# Antibody Fv variants against a ParE-like toxin domain

Target, a ParE-like toxin domain protein of a type II toxin-antitoxin system from Bacillota: MYELVVLNSAAKQLSKFDKPVRNKIIAVLGEIAANPFIGDRLKGDLATLYSYHLKAAGVEYRIAYQIKEQEVVVIVM

Starting Fv: VH: EVQLVQSGAEVKKPGASVKVSCKASGYNFTEHPIHWVRQAPGQGLEWIGYIFVEFDLNTYRRKFQGRVTMTADTSTSTVYMELSSLRSEDTAVYYCARLYFGGDDDDPSDYWGQGTLVTVSS VL: DVQVTQSPSSLSASVGDRVTITCRSSQSVDDSRGGNDLSWYLHKPGKAPQLLIYETSNRASGVPDRFSGSGSGTDFTLTISSLQPEDFATYYCQQIYRNRVTFGQGTKVEIK

The two are predicted to dock like this:
């Protein structure tokens, strides 16, 4: 439903992960694009941002993104 | 040495499609976006879109959405840009390029193909 | 879509002149949430474009220090402090916003 926009800086972070972790994060990005409201909305000056938490290979990861004009813009991992 | 080598000039009729190739060498082309930029006669540069093979990400300028498709063949290190429903205003030199695209930490350099002239005439 | 407008569209200058080209965007670069960047390119007929300035003010590799960039928000400037014979070309500003690239319409710098 939403178009996924992975900022180049986020893509560069993503490319530094081991392939199994990278593939899991890519799959999660697909889920966020289908329903971006599954993440937690941040508060205060960051109220336009969402954070999604996942665990891969025993490590906690966070994906920061915003919803803008039918796009999910992935900012930070 | 990074090189981008494009296919030769093409002449097409209105309503046809064109597919321009861009063969990359000297680096792993899947790890960097490949952009397409065109310049019509007497006009400025116009960005068309990019393909980022590693992440299966394609982004097109909205005016080209639905008419442009970018694909890759990793076995030949080649990217393709196909533009359909051609009109006379699509006459241009088409470049493939590895652009500086934000967040690059290593080398703020750009690399361009030699350009491919596509002429659309009746 | 982001709109990027350069001024002037063309100019005539002599070797040694200080040249200033301006670029105005409909989308502020100070909004870092959108993955936003302003660059400058040089383009000569029959050659591929060449990156001069990235991230507003950083010179690309091999670019002489007579080229400088500045600006913020929606207004940006490319300055050539002392124009050289090889600098007669068309210059483009370019903005990246949410992974989409927009070029300005270009500024042709011609010999007077």
């Amino acid at each position: 439903m939403y178009e996924l926009v992975v900022l180049n800086s986020a893509a560069k972070q993503l490319s530094k992960f081991d392939k199994p972790v990278r593939n899991k994060i890519i799959a999660v990005l697909g889920e966020i694009a289908a329903n971006p409201f599954i993440g937690d909305r941040l508060k205060g000056d960051l109220a336009t941002l969402y954070s999604y938490h996942l665990k891969a290979a025993g490590v906690e990861y966070r994906i920061a993104y915003q919803i803008k004009e039918q796009e999910v813009v992935v900012i930070v991992m | 040495e990074v090189q981008l080598v494009q296919s030769g000039a093409e002449v097409k009729k209105p309503g046809a499609s064109v597919k321009v190739s861009c063969k990359a060498s000297g680096y792993n082309f899947t790890e960097h976006p490949i952009h397409w930029v065109r310049q019509a006669p007497g006009q400025g540069l116009e960005w068309i879109g990019y393909i980022f093979v590693e992440f299966d990400l394609n982004t097109y300028r909205r005016k080209f959405q639905g008419r442009v498709t970018m694909t890759a063949d990793t076995s030949t290190s080649t990217v393709y840009m196909e533009l359909s429903s051609l009109r006379s205003e699509d006459t241009a030199v088409y470049y493939c390029a590895r652009l500086y695209f934000g967040g690059d930490d290593d080398d703020p350099s750009d690399y361009w193909g030699q350009g491919t002239l596509v002429t659309v005439s009746s | 879509d982001v709109q990027v407008t350069q001024s002037p569209s063309s100019l005539s200058a002599s070797v040694g002149d200080r040249v200033t080209i301006t670029c105005r965007s409909s989308q502020s670069v100070d909004d870092s949430r959108g993955g936003n960047d302003l660059s400058w390119y040089l383009h000569k007929p029959g050659k591929a474009p060449q990156l001069l300035i990235y991230e507003t003010s950083n010179r690309a590799s091999g670019v002489p220090d007579r080229f400088s960039g500045s600006g913020s928000g929606t207004d940006f400037t490319l300055t050539i402090s002392s124009l050289q014979p090889e600098d007669f070309a068309t210059y483009y500003c370019q903005q990246i916003y949410r992974n989409r690239v927009t070029f300005g319409q270009g500024t042709k710098v011609e010999i007077k």

The site spans a helical face of the target, including Asn8, Ala11, Lys12, Leu14 and Arg22, and neighboring strands bearing Glu3, Val5, Val6, Lys68 and Glu71. The heavy chain (HC) mainly covers the helical face, while the light chain (LC) meets the strands. Antibody residues always carry HC or LC here, and unprefixed residues belong to the target. Numbering is sequential along each chain and follows no antibody scheme.

Every structure and binding effect described here is computed, not measured. Each variant is built from, and compared with, the best design so far, called the incumbent.

1. LC D31Y + LC R98Y replaces two charged residues. LC Asp31 forms a salt bridge with Lys68, while LC Arg98 lies against that lysine and pairs with Glu69 and Glu71. The variant is predicted to bind far worse, and no reliable model of its complex emerges. Losing the salt bridges is a plausible cause, though the two replacements cannot be judged separately.

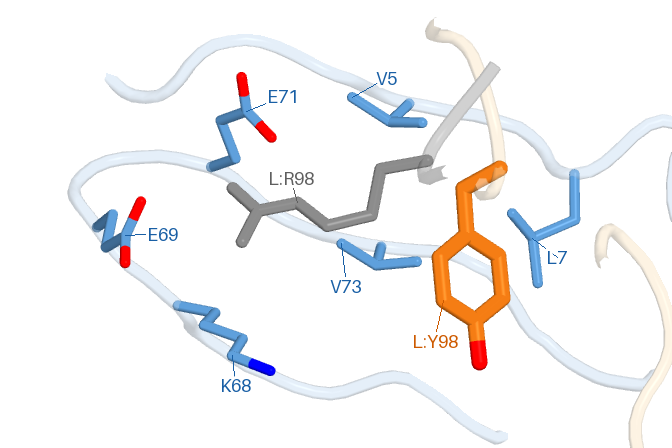
LC R98Y overlaid on the incumbent's pose near Lys68, Glu69 and Glu71, with the old side chain gray, the new one orange and target residues blue. These views use one predicted model apiece and draw its polar contacts as dashes; the text counts only contacts that most of the models share.

2. LC G34W puts the largest side chain on a CDR-L1 glycine that only grazes Leu7. The replacement is computed to be unfavorable. The tryptophan cannot be placed with confidence; the loop may lack room for it or depend on glycine's flexibility.

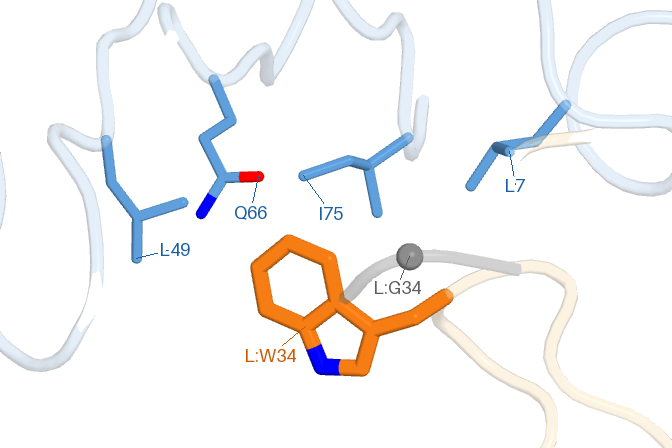
LC G34W with Leu7, Leu49, Gln66 and Ile75.

3. HC F52M + LC N99Y alters both chains. HC Phe52 rests on Ala11, and LC Asn99 touches Val5 while hydrogen-bonding to the Val6 backbone. This variant ranks far lower. Its binding geometry is uncertain, but neither new side chain seems likely to reproduce the original fit.

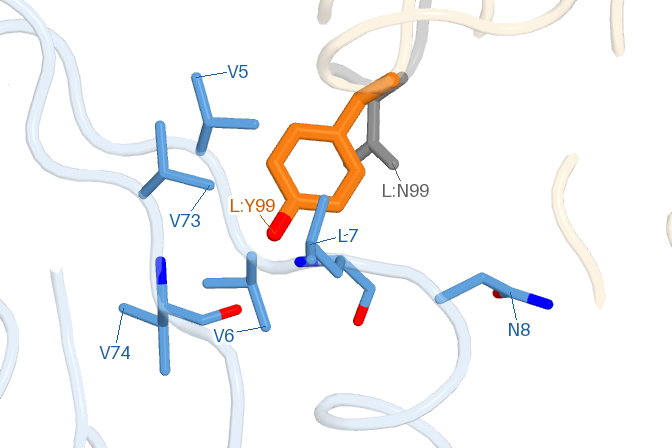
LC N99Y superimposed on the incumbent's pose, beside Val5, Val6 and Leu7.

4. HC P33L + LC G34K enlarges two residues that brush Asn8 and Leu7, respectively. The pair is expected to reduce affinity sharply. No dependable pose results, and such faint original contacts do not explain the loss. Proline and glycine may instead be shaping their loops.

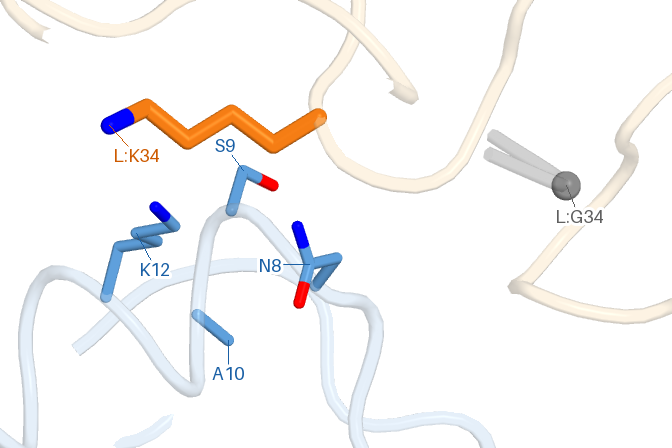
LC G34K near Asn8, Ser9 and Lys12.

5. LC G35A + LC R98K adds a methyl group to a glycine skimming Leu7 and swaps the arginine that pairs with Glu69 and Glu71 for lysine. The combination is predicted to be very harmful, and the complex is not modelled reliably. Lysine may be a poor substitute for the broad guanidinium group despite its matching charge, or alanine may disturb CDR-L1.

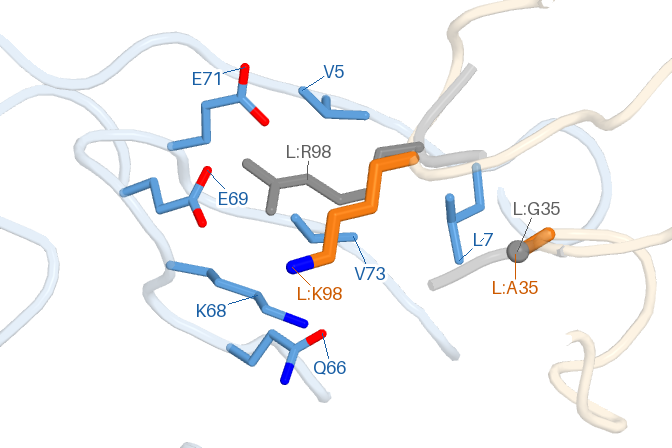
LC G35A + LC R98K laid onto the incumbent's pose, with Leu7, Lys68, Glu69 and Glu71.

6. HC E31F + LC R33F exchanges two charged residues for aromatic ones. HC Glu31 has no stable target contact, and LC Arg33 only brushes a patch including Leu46, Gln66 and Ile75. The variant is predicted to bind better and becomes the incumbent. HC Phe31 lies against Ser15 and Arg22, and LC Phe33 against Leu49, Gln66 and Ile75. LC Arg98 gains contact with Val73 but loses its Glu69 salt bridge, and LC Asp31 loses its bridge to Lys68. The added packing probably outweighs these losses, although each ring's share is unknown.

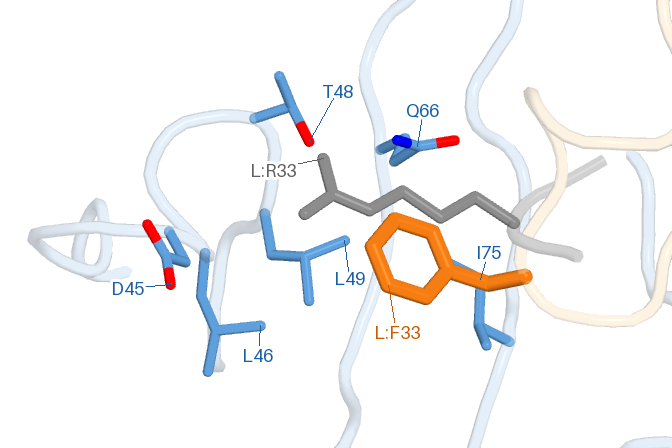
LC R33F among Leu46, Leu49, Gln66 and Ile75.

7. HC F55R + HC T59I changes CDR-H2, where HC Phe55 now sits among Val6, Ala11, Leu14 and Ile26, and HC Thr59 scarcely reaches Glu3. The result is computed to be strongly unfavorable. The new contacts are uncertain, but burying arginine's charge in so nonpolar a patch would probably be costly.

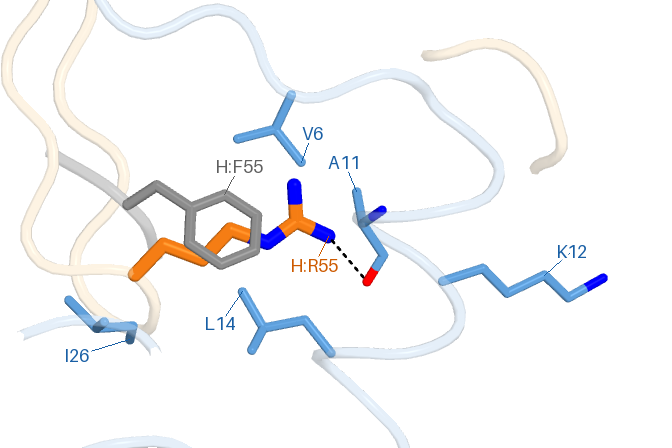
HC F55R with Val6, Ala11, Leu14 and Ile26.

8. LC R100D reverses the charge of a CDR-L3 residue that forms salt bridges with Glu3 and Glu71. This single replacement is expected to reduce affinity greatly. Although no trustworthy pose is obtained, the likely reason is that attraction to the two glutamates turns into repulsion.

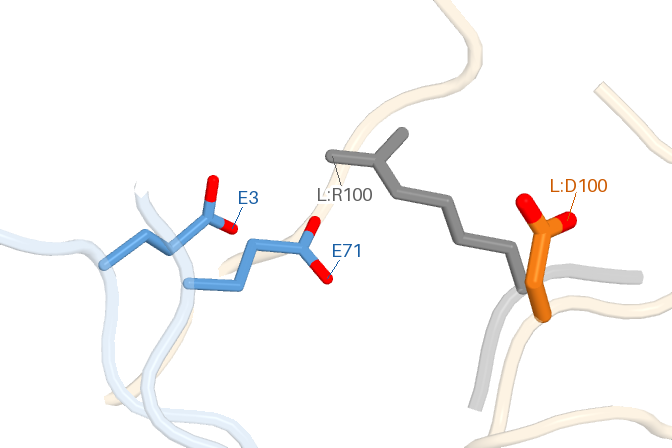
LC R100D with Glu3 and Glu71.

9. HC F55W + LC F33M varies two phenylalanines, the first contacting Val6, Ala11, Leu14 and Ile26, the second Leu49, Gln66 and Ile75. The variant ranks lower. HC Trp55 touches Leu14, Ser15 and Arg22 and hydrogen-bonds to Ser15 and the Ala11 backbone, while HC Phe31 loses its contacts. LC Met33 retains only Leu49. The new hydrogen bonds apparently fail to repay the lost packing.

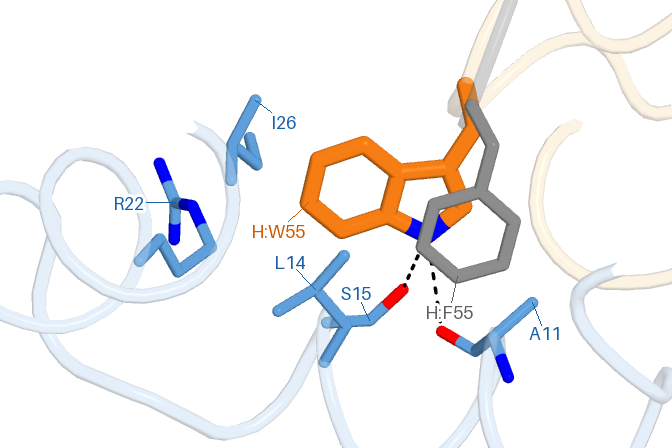
HC F55W near Ala11, Leu14, Ser15 and Arg22, with the incumbent laid onto the variant's pose.

10. LC R98Y + LC N99T replaces neighbors in CDR-L3. LC Arg98 contacts Lys68 and Val73, hydrogen-bonds to the Lys68 backbone and pairs with Glu71; LC Asn99 bonds to the Val6 backbone. Much worse binding is predicted, with no well-defined complex. Tyrosine cannot form the salt bridge, and threonine may be too short for the backbone bond.

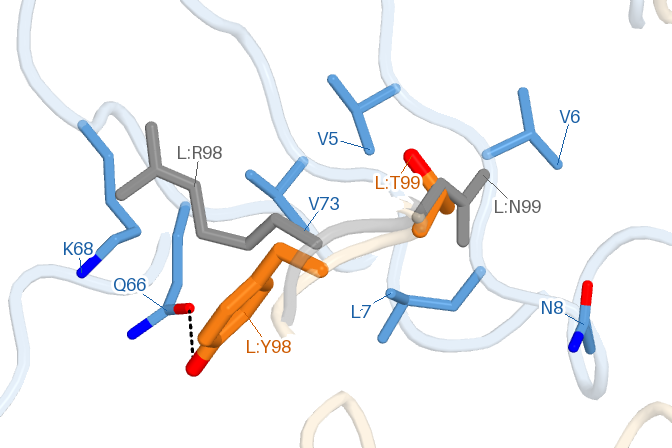
LC R98Y + LC N99T with Val5, Val6, Lys68 and Val73.

11. HC L57I moves the branch point of a CDR-H2 side chain that touches Leu4 and Val6. The replacement is predicted to be helpful and is carried forward. HC Ile57 contacts only Leu4, while LC Arg98 regains its Glu69 salt bridge and gives up its bond to the Lys68 backbone. The local contacts do not explain the gain, which may reflect a subtle reseating of the Fv.

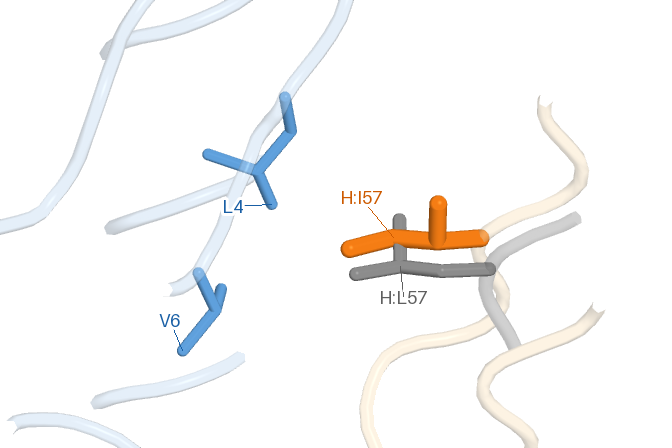
HC L57I beside Leu4 and Val6.

12. HC F31G + LC G35D removes the ring lying on Ser15 and Arg22 and puts an acid at a glycine grazing Leu7. The pair ranks far below the incumbent. LC Asp35 touches Leu7 and hydrogen-bonds to Asn8 and Ser9, but HC Gly31 makes no lasting contact. HC Glu54 also parts from Ile26, and HC Phe55 from Val6 and Leu29. The polar gains seem too small to offset the loosened HC packing.

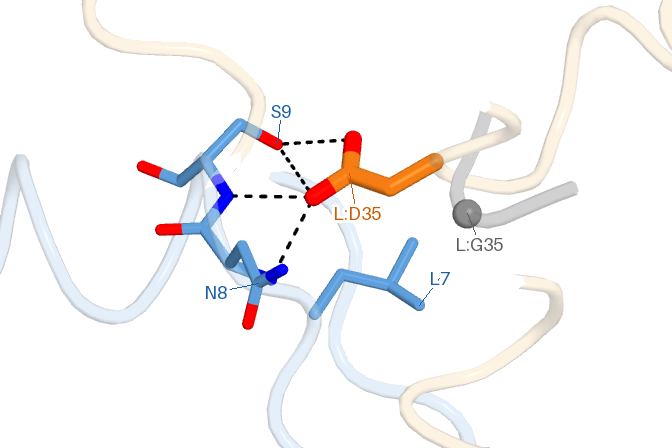
LC G35D with Leu7, Asn8 and Ser9.

13. HC F52W + LC R100G enlarges the ring on Ala11 and deletes the side chain bridging Glu3 and Glu71. Together they are computed to be highly unfavorable. The pose shifts: HC Trp52 reaches Leu14 as well as Ala11, HC Phe55 loses Val6 and Ala11, and LC Gly100 merely brushes Asn8. The missing salt bridges probably contribute, consistent with variant 8, and the larger ring may crowd HC Phe55.

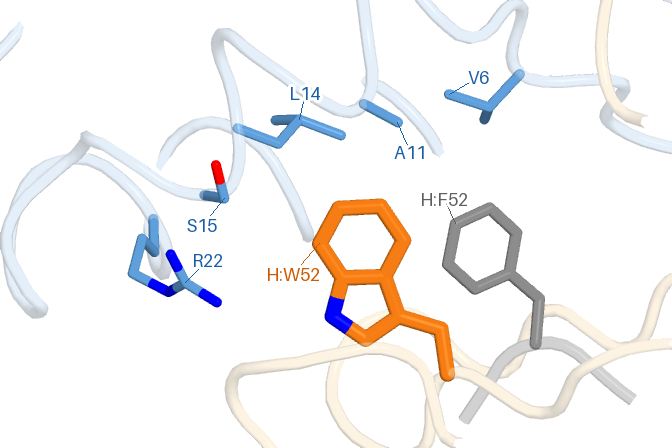
HC F52W near Val6, Ala11 and Leu14.

14. HC F31D + LC R98Y replaces the ring against Ser15 and Arg22 and the arginine paired with Glu69 and Glu71. The variant is predicted to bind much worse. HC Asp31 finds no steady partner, and LC Tyr98 preserves packing against Lys68 and Val73 but not the salt bridges. HC Asp105 gains a bridge to Lys12, while LC Arg100 loses its own to Glu3. Lost ring packing and lost charge pairing could both be responsible.

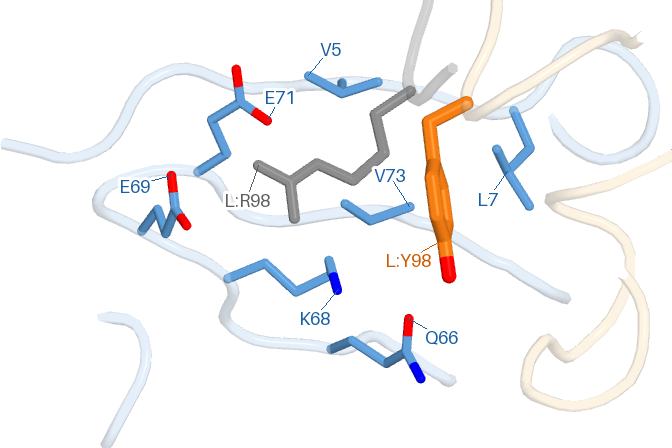
LC R98Y among Lys68, Glu69, Glu71 and Val73.

15. HC E54M + HC F101L changes a glutamate that pairs with Arg22 and touches Ile26, along with a CDR-H3 ring resting on Asn8. The combination is expected to enhance affinity and becomes the incumbent. HC Met54 lies against Ala11, Arg22 and Ile26, and HC Leu101 keeps the Asn8 contact. A flexible nonpolar chain may suit this helical surface better than a salt bridge does, though neither replacement is tested alone.

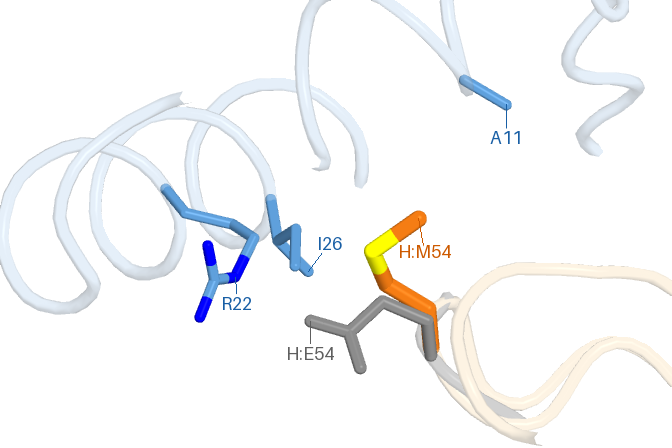
HC E54M with Ala11, Arg22 and Ile26.

16. HC M54W + LC N99M enlarges the methionine on Ala11, Arg22 and Ile26 and removes the amide bonded to the Val6 backbone. This pairing is predicted to be very harmful. HC Trp54 adds Leu14 and Ser15 to its contacts, but HC Phe31 loses Ser15 and Arg22. LC Met99 touches Val5 and Leu7 without the hydrogen bond. Competition between the rings may compound the loss of that bond.

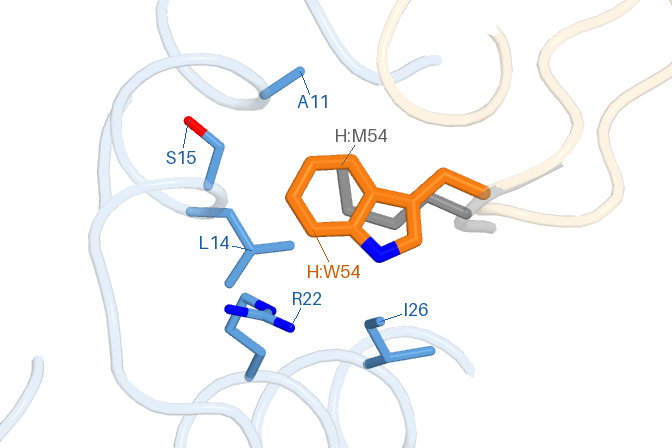
HC M54W with Ala11, Leu14, Ser15, Arg22 and Ile26.

17. LC N99G strips away the side chain that touches Val5 and bonds to the Val6 backbone. The variant ranks lower. LC Gly99 hardly reaches Val5, and the hydrogen bond is gone. With no other replacement present, the result suggests that the asparagine itself helps anchor CDR-L3 to the strand.

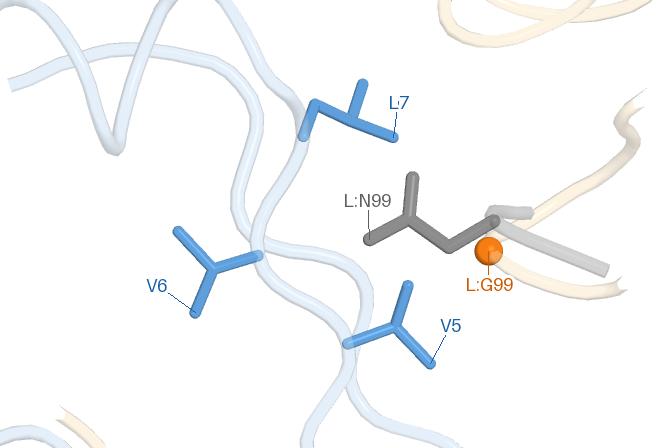
LC N99G beside Val5, Val6 and Leu7.

18. LC G35S + LC N99H alters the glycine skimming Leu7 and the same asparagine at Val5 and Val6. The pair is computed to be unfavorable. LC Ser35 rests on Leu7 and LC His99 on Val5 and Leu7, but the backbone bond disappears. HC Met54 also loses Arg22, and HC Leu101 loses Asn8. Extra contact with Leu7 appears to be insufficient compensation.

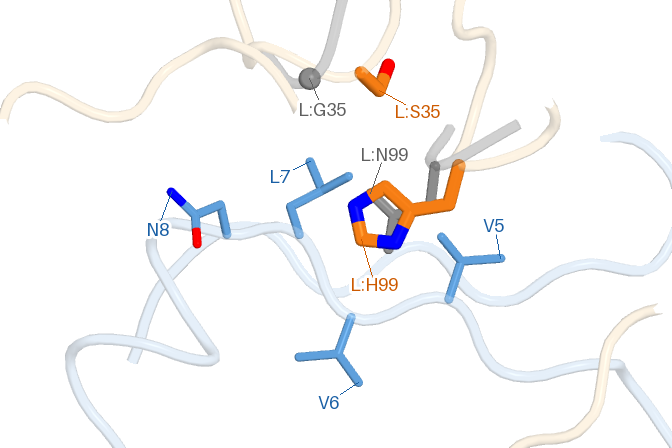
LC G35S + LC N99H with Val5, Val6, Leu7 and Asn8.

The best design overall is variant 15, which carries HC E31F + HC E54M + HC L57I + HC F101L + LC R33F. It is predicted to bind far better than the starting Fv, and its interface is modelled with confidence.

Final Fv: VH: EVQLVQSGAEVKKPGASVKVSCKASGYNFTFHPIHWVRQAPGQGLEWIGYIFVMFDINTYRRKFQGRVTMTADTSTSTVYMELSSLRSEDTAVYYCARLYLGGDDDDPSDYWGQGTLVTVSS VL: DVQVTQSPSSLSASVGDRVTITCRSSQSVDDSFGGNDLSWYLHKPGKAPQLLIYETSNRASGVPDRFSGSGSGTDFTLTISSLQPEDFATYYCQQIYRNRVTFGQGTKVEIK

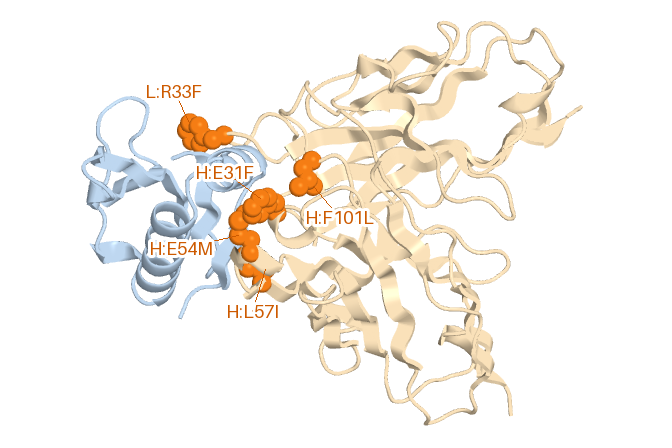
The final complex, with the target pale blue, the Fv pale orange and side chains that differ from the start as orange spheres.

On the helical face, the predictions favor nonpolar side chains of fitting size. HC Phe55 covers Val6, Ala11, Leu14, Ile26 and Leu29, flanked by HC Phe52 and HC Met54, with HC Phe31 on Ser15 and Arg22. Nearby, HC Leu101 meets Asn8, and HC Asp104 and HC Asp106 pair with Lys12. Toward the strands, isoleucine is preferred to leucine at HC position 57, and the favored designs place LC Phe33 against Leu49, Gln66 and Ile75.

In CDR-L3, the predictions favor specific polar partners: LC Arg98 and LC Arg100 for the acidic patch around Glu71, and LC Asn99 for the Val6 backbone. Single replacements argue against an acid at LC position 100, glycine at LC position 99 and tryptophan at LC position 34. Paired replacements argue, less directly, against tryptophan at HC positions 52, 54 and 55, arginine at HC position 55, and giving up HC Phe31, LC Gly35 or LC Arg98. Added contacts tend not to improve predicted binding when they displace neighboring rings or sacrifice the hydrogen bond to Val6.